A nanobody against a Pseudomonas helix-turn-helix protein

We begin with a nanobody of 119 residues, modelled with its CDR loops lying across a helix and the adjoining loop of its target, a helix-turn-helix domain-containing protein from Pseudomonas.

Here is the nanobody: QVQLQESGGGLVQSGGSLRLSCAASRNISRLYRMGWYRQAPGNQRELVASIDIDLDENYVDSVKGRFTISRDIAENTVYLQMNSLNPEDTAVYYCKGIELDGDGIRRYWGKGTQVTVSS

And here is the target: MSKLVRLTHACLSEIITLSPPYNPLEKLSTREVEVLKWVADGKTGEVIGKVLCVTERTVTHHTVNIMQKLNATNKTAAAVKAALLGII

A model of the two together, with the target as the first chain:
């Protein structure tokens, strides 16, 4: 196995661990996972609110929580991290 | 951007109290969330308390009833009142701010302040 291939697999595993402020005790809630799946599908907060029967403000609250818990800078990065971790 | 400066840490005996302050360089009323995190040696950082733009407060279970987060818009400062401290509260405490930024968030961290609780 080449060093480059091992580094690629290690990088996927280490993405979470290379972010020291991350608190692993903060799991995504069932609702947060649900919201993130729609974010990964490219839906806007307004659309997600309609699908889930909540306000857009509630969707924003969930997405901020998601980004904080996954130590992601934006919703796209959060969706990518969650997919790599098998959460979505 | 926003700069955060913590103060009020120090050494305190078990059962004692401390009040941490986090002064912000800009108007905190525009921040979506402000909060306190802590990191003890050998542990990962954990959320302690946060307060949202809607004034909704959130606490980790181990500090509920003992710690209170508050903010003072006029002084541009967020506080953490810590009562009934025990040695397990010993950590570096960090102030964090969250600002909404289009599709994402901007995070602001203070440099941290040490809290040491002796038995």
């Amino acid at each position: 196995m080449s060093k480059l291939v091992r580094l690629t697999h290690a990088c996927l595993s280490e993405i979470i661990t290379l972010s020291p402020p991350y608190n692993p005790l903060e799991k995504l809630s069932t609702r947060e996972v649900e919201v993130l799946k729609w974010v990964a599908d490219g839906k806007t907060g307004e659309v997600i609110g309609k699908v889930l029967c909540v306000t857009e403000r509630t969707v924003t609250h969930h997405t901020v929580n998601i980004m904080q818990k996954l130590n992601a800078t934006n919703k796209t990065a959060a969706a990518v991290k969650a997919a790599l971790l098998g959460i979505i | 951007q926003v700069q955060l400066q913590e103060s009020g840490g120090g050494l305190v005996q078990s059962g004692g109290s401390l009040r941490l302050s986090c002064a912000a360089s800009r108007n905190i009323s525009r921040l979506y969330r402000m909060g306190w995190y802590r990191q003890a040696p050998g542990n990962q950082r954990e959320l302690v308390a946060s307060i949202d733009i809607d004034l909704d407060e959130n606490y980790v279970d181990s500090v509920k009833g003992r710690f209170t987060i508050s903010r003072d818009i006029a002084e541009n400062t967020v506080y953490l009142q810590m009562n009934s401290l025990n040695p397990e509260d010993t950590a570096v405490y960090y102030c964090k701010g969250i600002e909404l930024d289009g599709d994402g968030i901007r995070r602001y961290w203070g440099k941290g302040t040490q809290v040491t609780v002796s038995s």

Every structure and every effect on binding comes from computation, with no experiment behind it. Numbering runs sequentially along each chain and follows no antibody scheme.

In the binder's CDR1, Y32 rests against target T60 and V64, and R33 hydrogen-bonds to target N65 and Q68. Binder Y37 and I98 also meet Q68, while D54 in CDR2 forms a salt bridge with target R57. In CDR3, D103 and I105 make backbone hydrogen bonds with target K75 and T73 respectively, and R107 bonds to the backbone of target A72. Each step changes the best design so far, which we call the baseline.

Step 1. We start in CDR3 with G104->R, and the design ranks lower. The glycine only grazes target M67, T73 and N74, and with arginine the binder cannot be placed reliably. Since both neighbours in the binder bond to the target's backbone, there may be little room here for a long side chain.

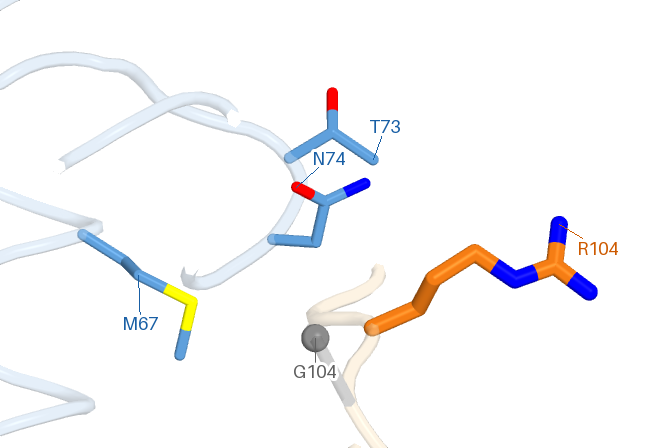
G104->R beside target M67, T73 and N74, with the old side chain gray, the new one orange and target residues blue, as in all close-ups. These views use one predicted model apiece and draw its polar contacts as dashes; the description keeps to bonds found in a majority of the models.

Step 2. With Y32->L and I98->T together, predicted affinity falls. The tyrosine covers target T60 and V64, and the isoleucine, in CDR3, leans on target Q68. Smaller replacements plausibly cover less of that helix, but the variant's placement is uncertain and we cannot separate the changes.

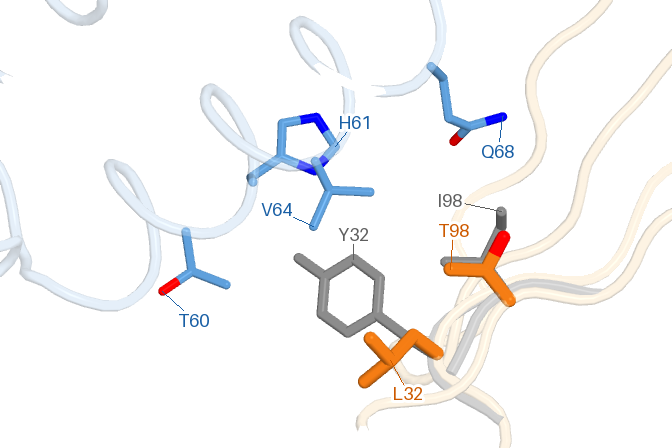
Y32->L and I98->T laid onto the earlier pose, with target T60, H61, V64 and Q68.

Step 3. In CDR2, D52->F ranks worse than the baseline. The aspartate makes only glancing contact with target H61, and the phenylalanine variant has no dependable binding mode. With so little to lose, the contacts do not explain the drop.

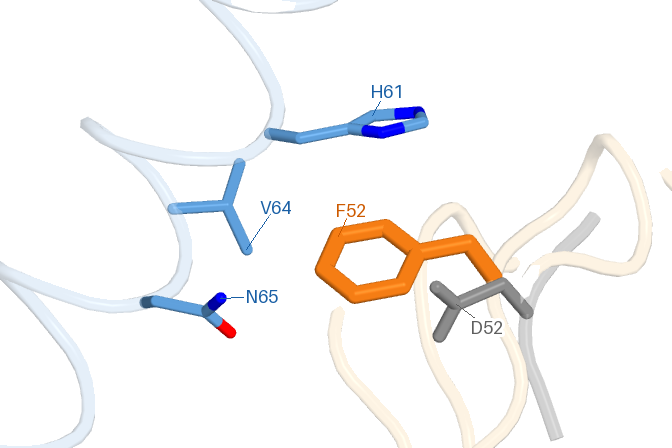
D52->F with target H61, V64 and N65.

Step 4. Back in CDR3, G104->K is predicted to diminish binding. Glycine's light contact with target M67, T73 and N74 again gives way to an uncertain arrangement. Lysine and arginine are both long and positive, so either bulk or charge could be responsible.

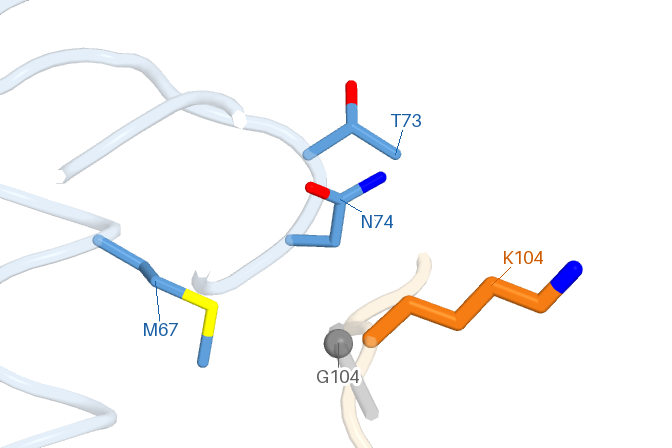
G104->K with target M67, T73 and N74.

Step 5. Next come D52->R and D54->E, and the modelled interaction gets weaker. In the baseline, D52 lies near target H61 and D54 pairs with target R57, but the new contacts are unclear. An added arginine might repel R57, or the longer glutamate might fit the salt bridge less well.

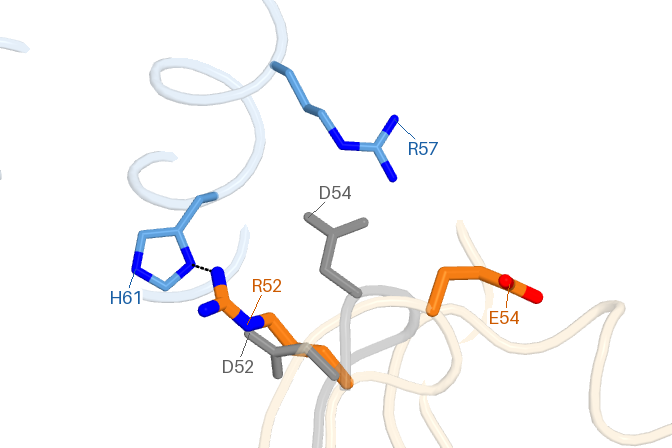
D52->R and D54->E with target R57 and H61.

Step 6. R33->L, D54->E and I105->W alter all three CDRs, and the variant ranks lower. Leucine cannot make arginine's hydrogen bonds to target N65 and Q68, glutamate lengthens the partner of target R57, and tryptophan adds bulk where isoleucine meets target M67. Any of these could matter, and no trustworthy structure emerges to decide among them.

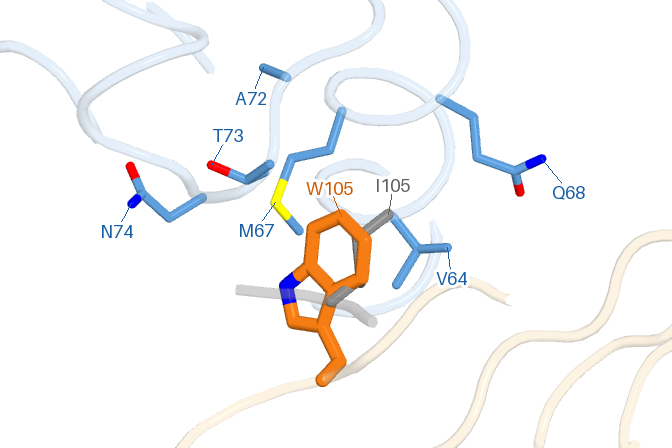
I105->W laid onto the earlier pose, with target V64, M67, Q68, A72, T73 and N74.

Step 7. K96->R, at the base of CDR3, leaves the ranking about where it is. Both side chains are positive and both merely brush target Q68, which fits an even trade. We keep the lysine.

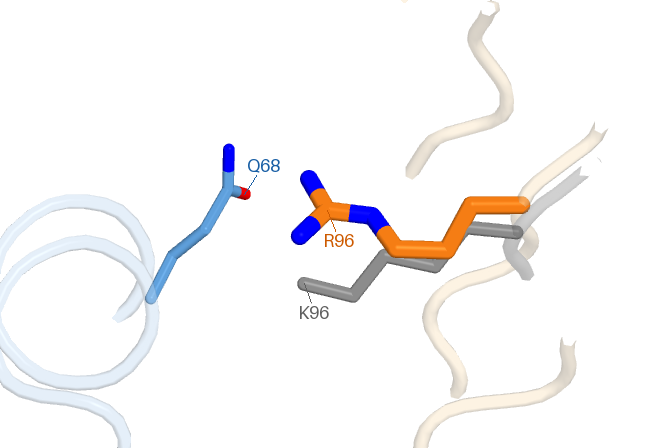
K96->R with target Q68.

Step 8. With R33->M alone, predicted affinity falls. Methionine keeps much of arginine's length but lacks the polar tip that bonds to target N65 and Q68. Losing those bonds may cost something on this baseline, or a nonpolar group may suit the spot poorly; the model is too uncertain to say.

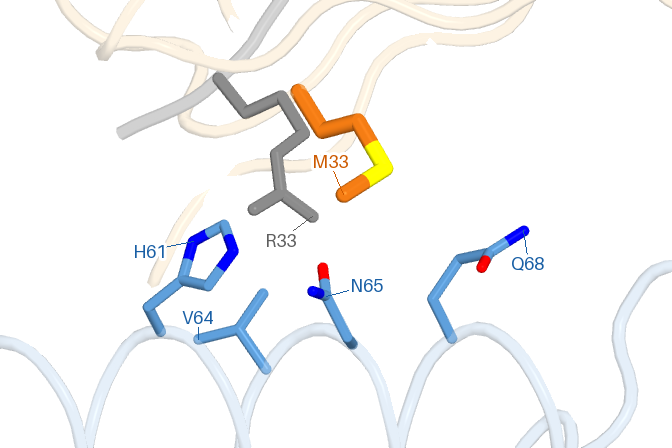
R33->M with target H61, V64, N65 and Q68.

Step 9. In CDR2, I53->D ranks higher. Isoleucine hardly reaches target R57, whereas aspartate forms a salt bridge with it, so charge pairing is the likely benefit. Nearby, binder D54 settles against R57 and binder D52 contacts and hydrogen-bonds to target H61, although binder R33 loses its close packing with target Q68. This becomes the baseline.

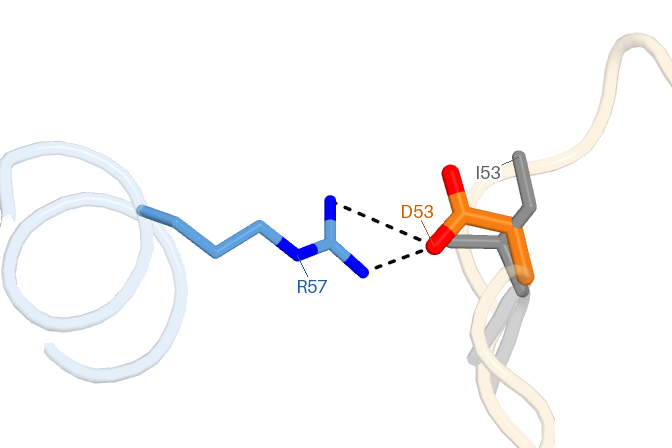
I53->D with target R57.

Step 10. Now take I98->R and D103->N, both in CDR3: the design ranks far worse. A long, charged residue replaces the isoleucine against target Q68, and the residue bonded to the backbone of target K75 loses its negative charge. A more positive loop may be unwelcome near that lysine, though the variant's contacts cannot be established.

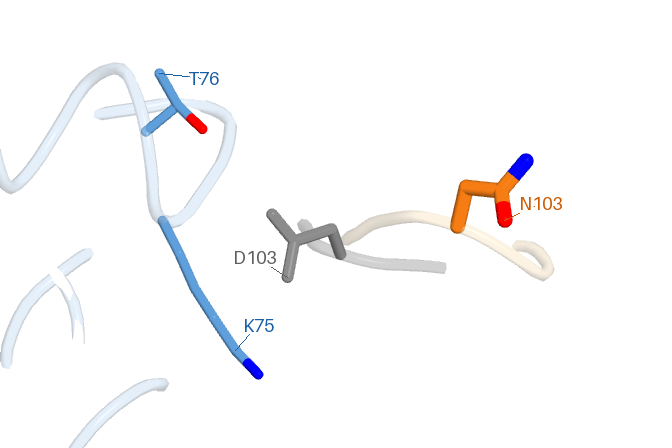
D103->N laid onto the earlier pose, with target K75 and T76.

Step 11. Under D52->F, N58->Y and I105->M, the modelled interaction gets much weaker. Phenylalanine cannot keep aspartate's hydrogen bond to target H61, and flexible methionine replaces branched isoleucine against target M67. Binder N58 has no consistent contact to lose. The new complex is poorly defined, and no single change can take the blame.

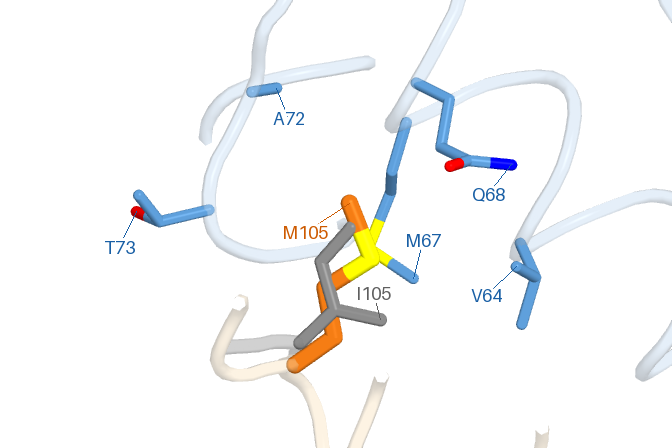
I105->M with target V64, M67, Q68, A72 and T73.

Step 12. The combination R33->E, G104->S and R107->Q is predicted to boost binding. Position 33 gives up its hydrogen bonds to target N65 and Q68, position 107 gives up those to the backbone of target M67 and A72, and all three new residues touch the target only lightly. The gains appear elsewhere: binder D52 leaves target H61 for a salt bridge with R57, binder K96 bonds to target Q68, and binder L100 meets target V64. The interface may be settling into a better overall fit, and we carry all three changes forward.

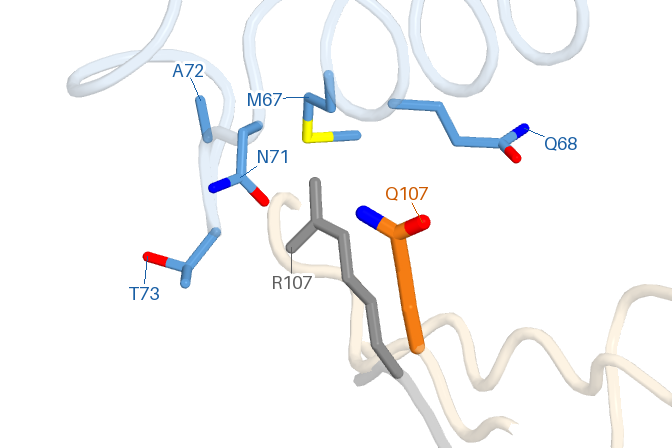
R107->Q with target M67, Q68, N71, A72 and T73.

Step 13. After the single change D103->S, predicted affinity falls sharply. Serine still lies against target K75 and keeps the backbone hydrogen bond, but the salt bridge is gone. That points to the negative charge as an important part of what aspartate supplies.

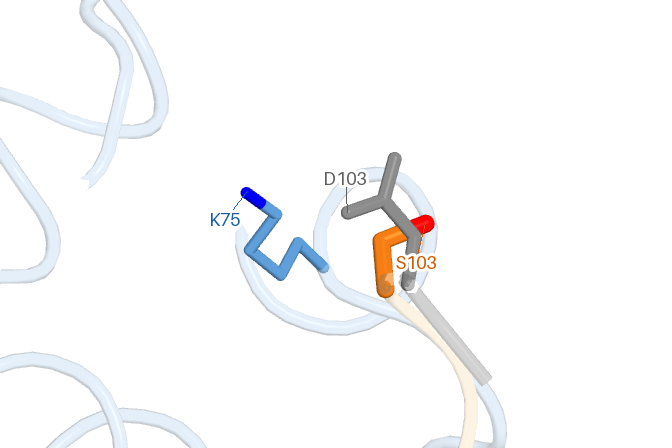
D103->S with target K75, the old binder laid onto the new pose.

Step 14. Y32->R, D103->E and S104->W together rank far lower. The tyrosine spans target R57, T60 and V64 and bonds to H61, so arginine there could face a like charge. Glutamate lengthens the partner of target K75, and tryptophan may crowd target T73 and N74, which serine just skims. These remain guesses, since the variant has no clear placement.

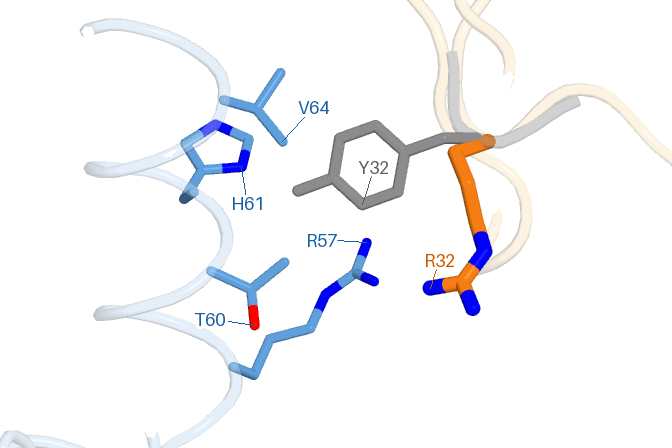
Y32->R laid onto the earlier pose, with target R57, T60, H61 and V64.

Step 15. With D52->F and N58->Y, the modelled interaction gets stronger. Position 52 trades its salt bridge with target R57 for contact with target L18, P21 and H61, and position 58, previously unengaged, lies against target P20 and P21. Aromatic rings stack well on prolines, which probably helps. The framework joins in too: Y37 bonds to the backbone of target Y22 and touches P24, and binder Q44 reaches target L25. Both changes enter the baseline. They also appear in step 11, so the difference presumably lies in keeping I105, in the changes from step 12, or in both.

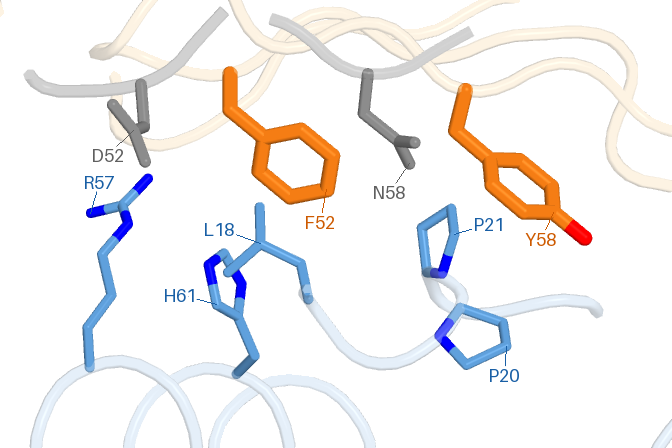
D52->F and N58->Y with target L18, P20, P21, R57 and H61.

Step 16. E33->R, Y58->D and I105->M are predicted to diminish binding greatly. Aspartate loses the tyrosine's contact with target P20 and P21, and binder Y37 lets go of target Y22 and P24. Arginine does not recover its old hydrogen bonds, while methionine retains contact with target M67 and the backbone bond to T73. Release of the proline-rich loop seems the likeliest cause, though the changes are not isolated.

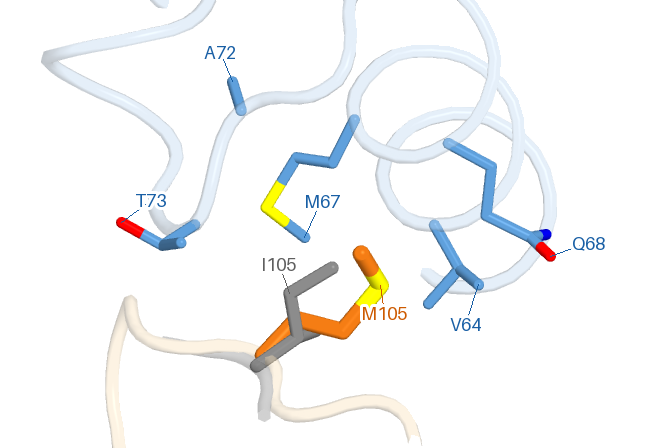
I105->M with target V64, M67, Q68, A72 and T73.

Step 17. Next are Y32->H, S50->N and Y58->W, and the design ranks far worse. Histidine offers a smaller ring where tyrosine covers target T60, H61 and V64, and the other changes enlarge residues that sit against target P21. Shape may matter as much as aromatic character, but we have no reliable view of the new contacts.

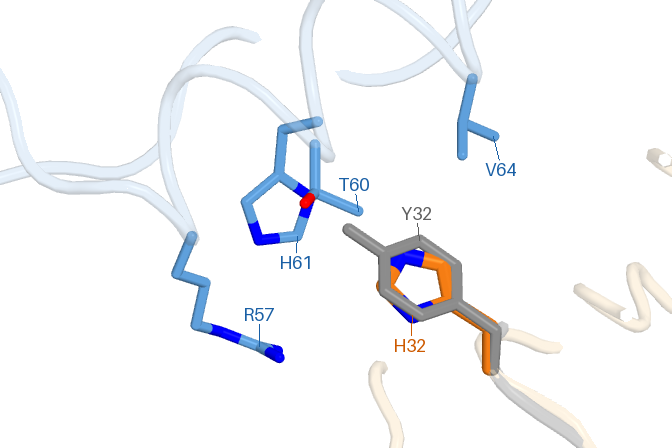
Y32->H laid onto the earlier pose, with target R57, T60, H61 and V64.

Step 18. With E33->I alone, predicted affinity falls steeply. Glutamate only brushes target P21 and Q68, and the isoleucine variant cannot be positioned with confidence, so direct contacts do not explain this. Taken with the leucine and methionine variants, it suggests that nonpolar side chains suit this position poorly.

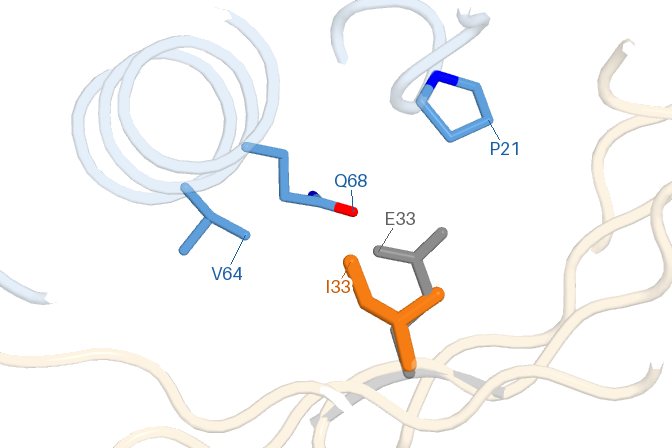
E33->I laid onto the earlier pose, with target P21, V64 and Q68.

Step 19. F52->Y ranks about level with the baseline. Tyrosine keeps the contact with target H61 and loses those with L18 and P21, while binder Q44 gains a hydrogen bond to the backbone of target P24. Gain and loss may cancel, and phenylalanine stays.

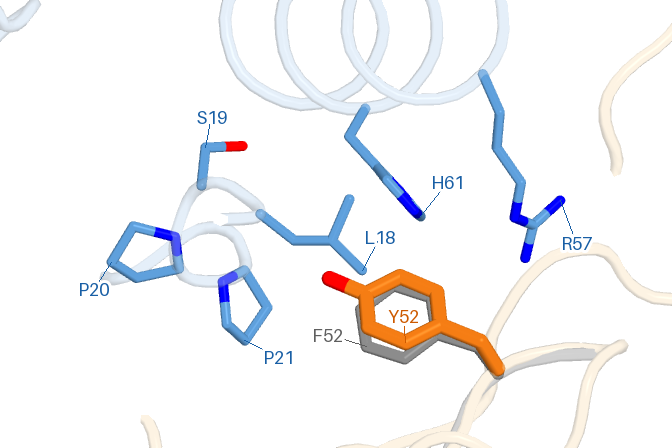
F52->Y with target L18, S19, P20, P21, R57 and H61.

The best design overall is the baseline from step 15, which ranks far higher than the start and has a confidently predicted interface. It carries R33->E, D52->F, I53->D, N58->Y, G104->S and R107->Q.

Its sequence is: QVQLQESGGGLVQSGGSLRLSCAASRNISRLYEMGWYRQAPGNQRELVASIFDDLDEYYVDSVKGRFTISRDIAENTVYLQMNSLNPEDTAVYYCKGIELDGDSIRQYWGKGTQVTVSS

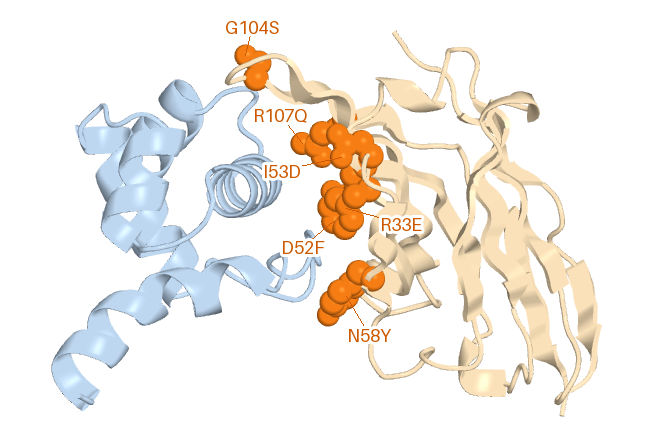
The whole final complex, with the target pale blue, the binder pale orange and the side chains that differ from the start as orange spheres.

So what does this target want from a binder? The predictions favor acidic side chains facing its positive ones: binder D53 and D54 at target R57, and binder D103 at target K75. The single changes at 53 and 103 give the clearest evidence.

Along the target's helix, they favor keeping binder Y32 over T60, H61 and V64, with aliphatic residues at binder positions 98, 100 and 105 covering target V64, M67 and Q68, and binder K96 bonding to Q68. The CDR3 backbone stays paired with target T73 and K75. At the target's proline-rich loop, they favor phenylalanine or tyrosine at binder position 52 together with tyrosine at 58, supported by framework Y37, Q44, E46 and L47. That preference depends on context, since phenylalanine alone ranks lower in the starting design.

The predictions argue against nonpolar residues at binder position 33, large ones at 104, and removing the charge at 103. Replacements for binder Y32, D54, I98 and I105 also rank lower, but always in company with other changes, so the case for keeping each of those is less direct.